# Shaping a nanobody against ribosomal silencing factor RsfS

Target, RsfS from a Caldisericota bacterium: MEKDYKKLVRIAARNLYNKQAENVFIYDVRNVSPFFDWVLVATGKNETHLRALLESLVEEMEKNFLSPHHIEGEEGKRWVVIDYKGFVVHIFLPEVRRYYEFDRIFEGMKKLRFVYRK

Starting nanobody (VHH): DVQLQESGGGLVQAGGSLRLSCAASGSVDDFAIMGWWRQAPGKEREFVARIDSTGDTVLADSVKGRFTISIDSAENTLALQMNRLKPEDTAVYYCFAYLRPPYWGQGTQVTVSS

Here is the predicted structure of the unmutated complex.
């Protein structure tokens, strides 16, 4: 049974948003990526908040039977990348996201909506 | 793991041209996005250009009309053609590839003298 990564990435985004992550976006990369469909980007306010966001996200996705394939940058807590195969999550500190201008790599790509409530 | 290696940097006079190349250990066709960033001494790293797998490009305003980004699938390289170079283009230029996580090259120095 194939996983519904569109549904799953929206669950991930809502979890991050509900935990007060800033600038939460899902980029639609299906036209450009052969390996994954969605890129979820979020900002944690500081290292403690970023850690809490990561822990909450992993716990929420486990409830949906999805474990990370790989986590990069976990120990540093400045830029964490969580690979869920069908989508990838990036959680940044604010200064790190600005420094790399990371969102510029997705300029012109569509965004997937996920927000309804707190 | 993916390794990226830049080449083509050097010293050039203002108004001149350089072509940077980035060789990848994996297939360039497997990356969703490839691009170039640069960092001048004492400054933050800044976006220069990116190209996606459909060929769509985005360039920083400061380089539009002067720089061209391209992928050569036959040579398995990413390229940056830099024309009408200015002293403010002096920087280390880093190749970037997005798969999962992002990958960075070691950088190549470009120096533009007046």
């Amino acid at each position: 049974m194939e996983k519904d990564y569109k549904k799953l990435v929206r669950i991930a985004a809502r979890n991050l948003y509900n935990k007060q992550a800033e600038n939460v976006f899902i980029y639609d990369v299906r036209n450009v990526s052969p390996f994954f469909d969605w890129v979820l980007v979020a900002t944690g306010k500081n290292e403690t908040h970023l850690r809490a966001l990561l822990e909450s996200l992993v716990e929420e996705m486990e409830k949906n039977f999805l474990s990370p394939h790989h986590i990069e940058g976990e120990e540093g807590k400045r830029w964490v990348v969580i690979d869920y195969k069908g989508f990838v999550v990036h959680i940044f500190l604010p200064e790190v996201r600005r420094y790399y201008e990371f969102d510029r790599i997705f300029e012109g790509m569509k965004k997937l909506r996920f927000v309804y409530r707190k | 793991d993916v390794q990226l290696q830049e080449s083509g940097g050097g010293l050039v006079q203002a108004g001149g041209s350089l072509r940077l190349s980035c060789a990848a250990s994996g297939s360039v066709d497997d990356f969703a996005i490839m691009g170039w960033w640069r960092q001048a001494p004492g400054k933050e790293r800044e976006f220069v250009a990116r190209i996606d797998s459909t060929g769509d490009t985005v360039l920083a305003d400061s380089v539009k009309g002067r720089f061209t980004i391209s992928i050569d699938s036959a040579e398995n390289t990413l390229a940056l053609q830099m024309n009408r170079l200015k002293p403010e283009d002096t920087a280390v230029y880093y190749c970037f590839a997005y798969l999962r996580p992002p990958y960075w090259g070691q950088g190549t120095q470009v120096t533009v003298s007046s």

The site on RsfS includes a loop from Asn31 to Phe36, a largely helical stretch from Tyr99 to Met109, and strands bearing Glu72, Trp79, Asp83 and His90. The binder meets it with all three CDR loops and part of its framework. Both chains are numbered sequentially, without an antibody scheme.

Every structure and binding outcome here comes from computation, and nothing has been measured. Each variant is made from the best design so far, the incumbent, and compared with it.

## CDR2 beside the target loop

Problem: Is D52Y, in CDR2, bad news for binding?

Solution: Yes, predicted binding suffers badly, and the starting design stays. Binder Asp52 rests against target Val32, whereas the tyrosine variant cannot be placed reliably on the target. The ring may be too bulky for this spot.

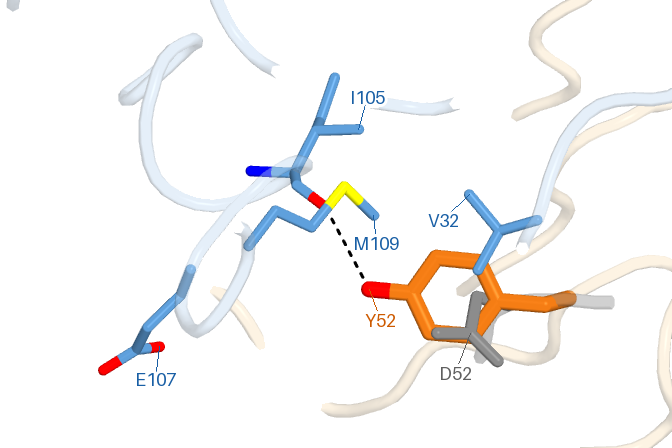
D52Y with target Val32, Ile105, Glu107 and Met109, showing the old side chain in gray, the new in orange and the target's residues in blue. Dashes in these pictures mark polar contacts in a single prediction; the text follows the consensus of the predictions, so the two can differ.

## CDR3 and the target's strands

Problem: Is L99M, in CDR3, likely to make the binder stickier?

Solution: No, predicted binding is about unchanged, so leucine stays. Both side chains lie against target Phe35, which suggests that either nonpolar chain can cover that ring.

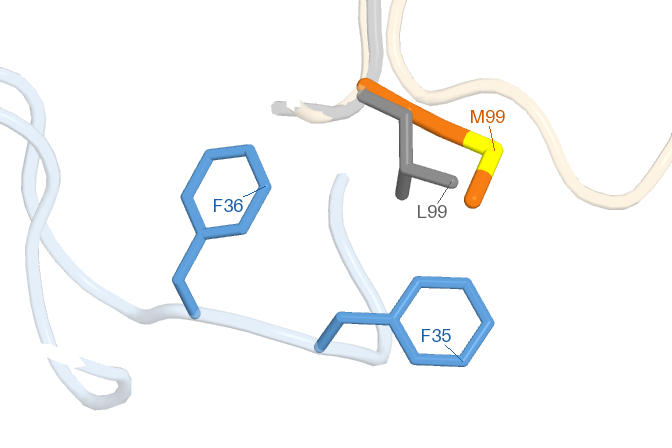
L99M with target Phe35 and Phe36.

Problem: Does R100L, in CDR3, compromise recognition of the target?

Solution: No, modelled recognition is essentially unaffected, and the incumbent stays. Binder Arg100 forms a salt bridge with target Asp83 and hydrogen bonds to the backbone of Phe35 and Lys85. Leucine gives these up but still touches target Phe36, Asp83 and Val88, so packing may matter more here than charge.

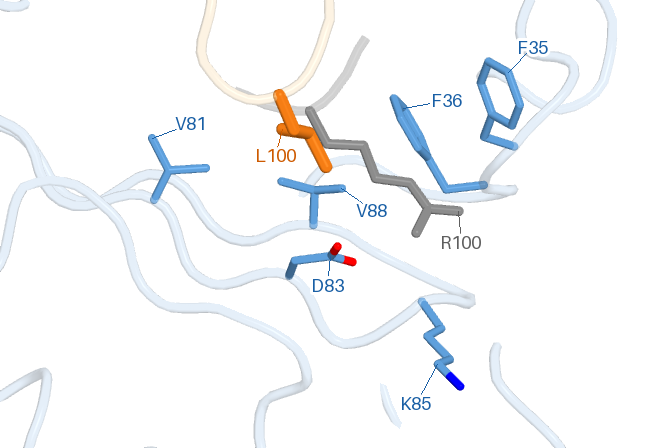
R100L with target Phe35, Phe36, Asp83, Lys85 and Val88.

Problem: Where does the CDR3 variant Y98R land relative to the incumbent?

Solution: Far below it in predicted binding, so it is dropped. Binder Tyr98 sits among target Phe36, Val39, Phe102, Ile105 and Phe106 and hydrogen bonds to His90. With arginine, no dependable binding mode emerges. A charge is probably a poor substitute for a ring in such an oily pocket.

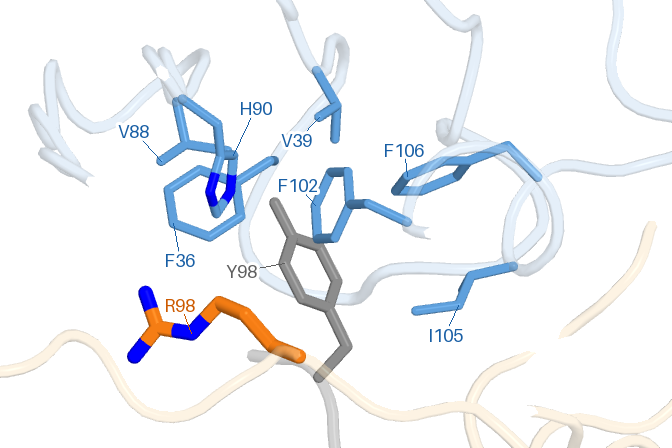
Y98R with target Phe36, Val39, His90, Phe102, Ile105 and Phe106.

Problem: Are R100Y and P102L, together in CDR3, bad news for binding?

Solution: No, good news: predicted binding rises, and this variant becomes the incumbent. Binder Tyr100 trades arginine's salt bridge with target Asp83 for a hydrogen bond, lies against Phe36, Val81 and Val88, and bonds through its backbone to His90. Binder Leu102 keeps proline's contact with target Trp79 and also reaches Phe102 and Ile105.

The framework shifts too: among other changes, binder Trp104 gains target Trp79, while binder Gln39 loses its hydrogen bond to target Tyr99. Broader nonpolar packing may explain the gain, but neither mutation can be credited alone.

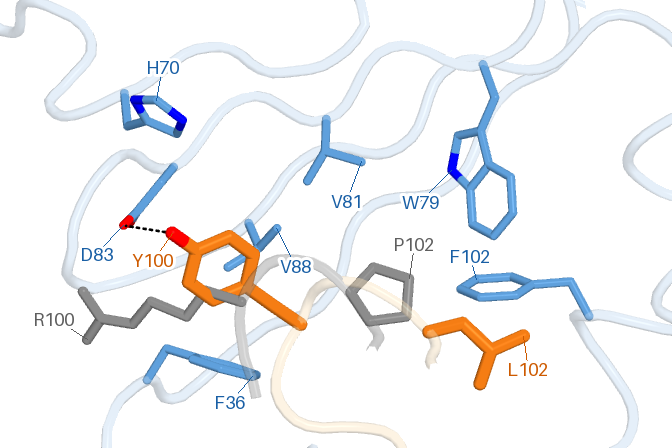
R100Y and P102L with target Phe36, Trp79, Val81, Asp83, Val88 and Phe102.

## Along the target's helical stretch

Problem: Is V58R, in CDR2, likely to make the binder stickier?

Solution: No, binding is expected to be much the same, and valine stays. Both residues touch target Glu107. Arginine offers the opposite charge, yet no salt bridge appears in the model.

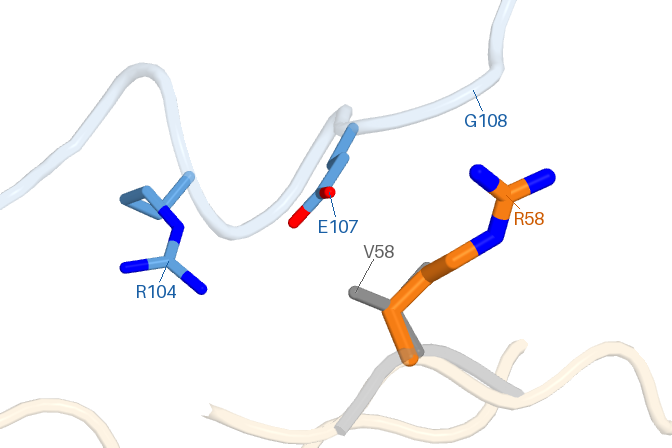
V58R with target Arg104, Glu107 and Gly108.

Problem: Does Y98I, in CDR3, compromise recognition?

Solution: Yes, predicted recognition is severely compromised, so tyrosine stays. Its contacts with the target's aromatic pocket and His90 give way to an uncertain complex. Being hydrophobic is apparently not enough: isoleucine lacks tyrosine's reach, flat ring and hydroxyl.

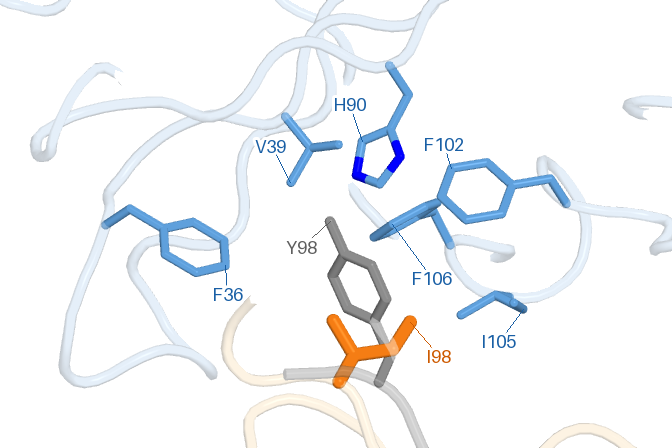
Y98I with target Phe36, Val39, His90, Phe102, Ile105 and Phe106.

Problem: Where does the variant with I33R in CDR1 and T54S in CDR2 land?

Solution: Far below the incumbent in the predictions, and both mutations are dropped. Binder Ile33 nestles against target Ile105, Phe106 and Met109, while binder Thr54 only grazes target Asn31 and Val32. The variant finds no convincing placement. Putting a charge on that nonpolar patch is the likelier cause, though the pair does not isolate it.

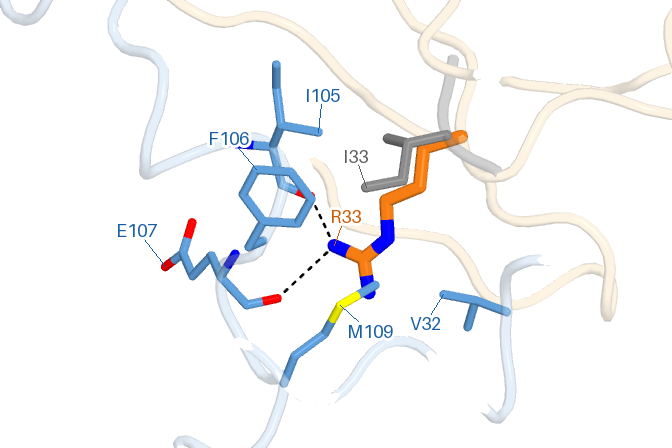
I33R with target Val32, Ile105, Phe106, Glu107 and Met109.

## CDR3 between strands and helix

Problem: Is P101R, in CDR3, bad news for binding?

Solution: No, very good news: predicted binding rises sharply, giving a new incumbent. Proline hardly reaches target Glu72, whereas arginine forms a salt bridge with it. That pairing plausibly outweighs the losses nearby, where binder Tyr100 gives up target Val81 and its hydrogen bond to Asp83, and binder Leu102 lets go of target Phe102.

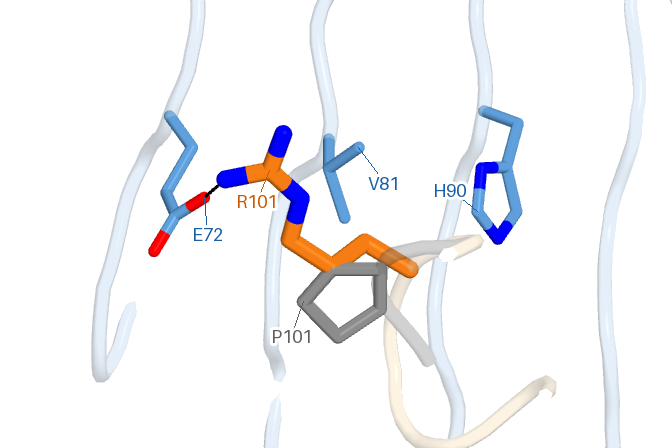
P101R with target Glu72, Val81 and His90.

Problem: With binder Arg101 in place, is Y98I likely to make the binder stickier?

Solution: No, it is predicted to be far less sticky, and the incumbent stays. Tyrosine still fills the pocket and bonds to target His90, while isoleucine again leaves the complex unresolved. The new salt bridge seems unable to compensate.

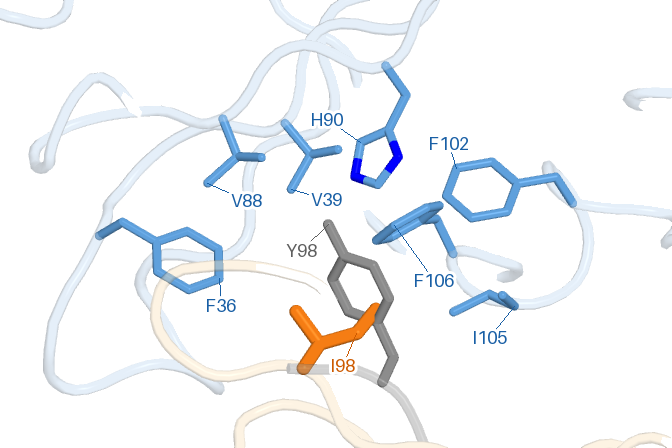
Y98I with target Phe36, Val88, His90, Phe102 and Phe106.

## The CDR1 and CDR2 face

Problem: Do R50S and D52E, together in CDR2, compromise recognition?

Solution: Yes, modelled recognition is badly compromised, and neither is kept. Binder Arg50 leans on target Ile105 and hydrogen bonds to the backbone of Ile105 and Glu107; the short serine makes no lasting contact. Binder Glu52 keeps aspartate's contact with target Val32 and adds Met109, while binder Val58 loses target Glu107. Losing arginine's bonds probably does the harm, although glutamate may contribute.

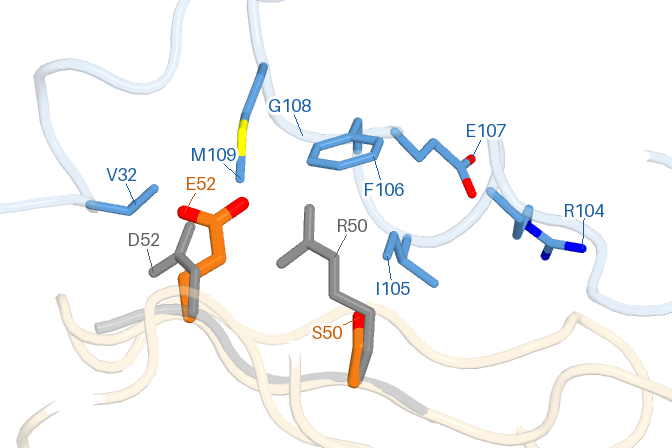
R50S and D52E with target Val32, Ile105, Glu107 and Met109.

Problem: Where does the CDR1 variant F31Y land?

Solution: On par with the incumbent in predicted binding, so phenylalanine stays. Either ring merely brushes target Val32, and the added hydroxyl presumably has little to engage.

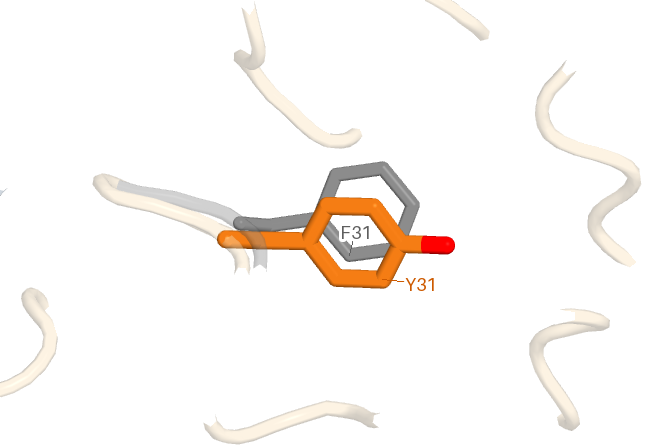
F31Y, with no target residue near enough to be drawn.

Problem: Are A32V in CDR1 and V58L in CDR2 bad news for binding?

Solution: No, the prediction is neutral news, and neither is carried forward. Valine at binder position 32 keeps alanine's contacts with target Val32 and Ser33 and adds Phe36. Binder Leu58 touches target Glu107 as valine does. The effects may both be small, or they may cancel.

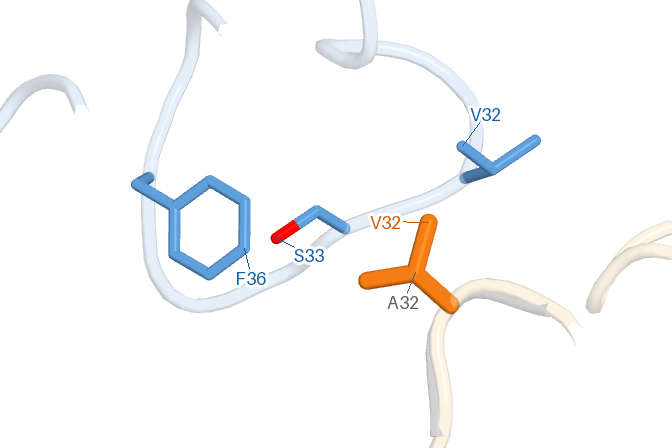
A32V with target Val32, Ser33 and Phe36.

Problem: Is A32I, in CDR1, likely to make the binder stickier?

Solution: Yes, it is predicted to be stickier and becomes the incumbent. Isoleucine holds target Val32 and Ser33 and adds Phe36, although binder Ser53 loses its packing against target Val32, and binder Tyr98 against target Val39. Valine reaches the same three partners, so contacts alone do not explain the difference. Isoleucine's extra carbon may fill the space better, but valine is tested only alongside V58L.

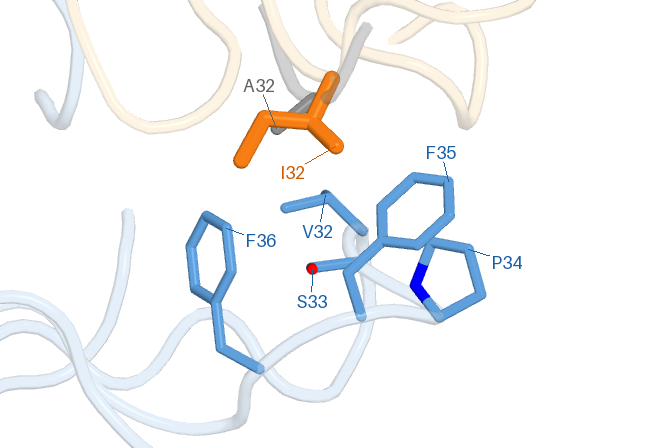
A32I with target Val32, Ser33, Pro34, Phe35 and Phe36.

## The aromatic pocket and its surroundings

Problem: Do D30Y in CDR1 and Y98G in CDR3 compromise recognition?

Solution: Yes, computed recognition falls steeply, and both are dropped. Binder Asp30 only skims target Phe35, whereas binder Tyr98 engages target Phe36, His90, Phe102, Ile105 and Phe106. The variant has no trustworthy bound structure. An emptied pocket is the natural suspect, but this pair cannot establish that.

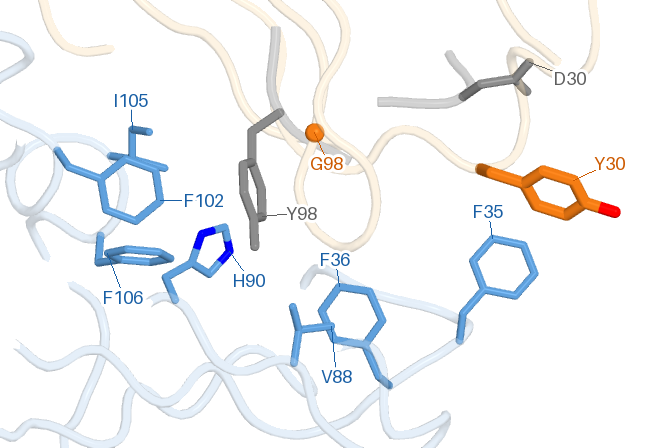
D30Y and Y98G with target Phe35, Phe36, His90, Phe102 and Phe106.

Problem: Where does the CDR2 variant R50P land?

Solution: Far below the incumbent in predicted binding, so arginine stays. Its hydrogen bonds to the backbone of target Ile105 and Glu107 vanish, and proline only grazes target Arg104 and Ile105. Binder Trp37 and Phe47 also lose hydrogen bonds to target Tyr100 and Glu101, respectively, and binder Thr54 loses target Asn31. Like serine, proline seems too short to do arginine's job, and it may also distort the binder's backbone.

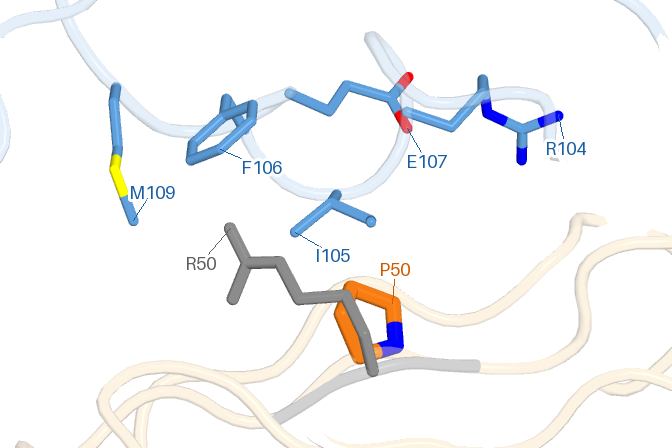
R50P with target Arg104, Ile105, Phe106, Glu107 and Met109.

Problem: Is Y98G, on its own, bad news for binding?

Solution: Yes, predicted binding suffers greatly, and the incumbent stays. Glycine removes both the ring that fills the pocket and the hydrogen bond to target His90, and no reliable complex results. This mutation is enough for a large loss without D30Y.

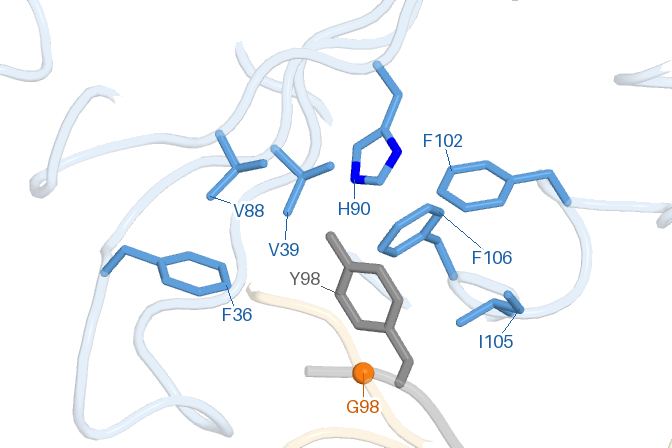
Y98G with target Phe36, His90, Phe102, Ile105 and Phe106.

## The whole interface

The best design carries A32I, R100Y, P101R and P102L. It is predicted to bind far better than the start, with a confidently modelled interface.

Final nanobody: DVQLQESGGGLVQAGGSLRLSCAASGSVDDFIIMGWWRQAPGKEREFVARIDSTGDTVLADSVKGRFTISIDSAENTLALQMNRLKPEDTAVYYCFAYLYRLYWGQGTQVTVSS

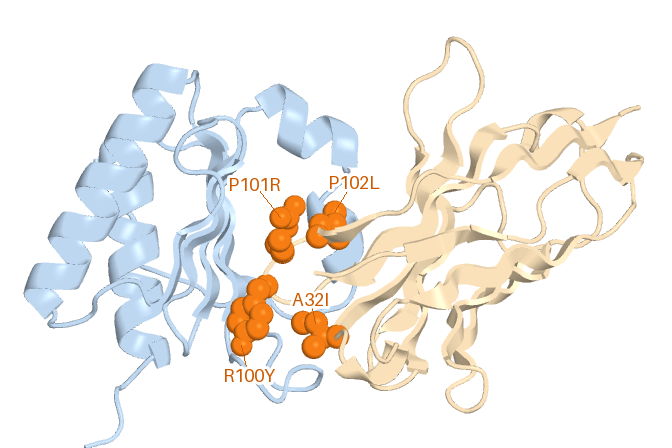
The final complex, with the target in pale blue, the binder in pale orange and the side chains that differ from the start as orange spheres.

So what does RsfS want from a binder? The predictions favor tyrosine at binder position 98, set among the target's phenylalanines and bonded to His90, and arginine at 50, reaching the backbone of target Ile105 and Glu107. On evidence from a paired mutation, they also favor keeping binder position 33 nonpolar.

Around that core, they favor arginine at binder position 101 to pair with target Glu72, isoleucine at 32 to reach target Phe36, and the combination of binder Tyr100 and Leu102 over the target's strands. Binder positions 31, 58 and 99 accept the substitutions tried without a predicted gain.

The predictions argue against shrinking or charging binder position 98, shortening 50, placing a bulky ring at 52 and, probably, charging 33.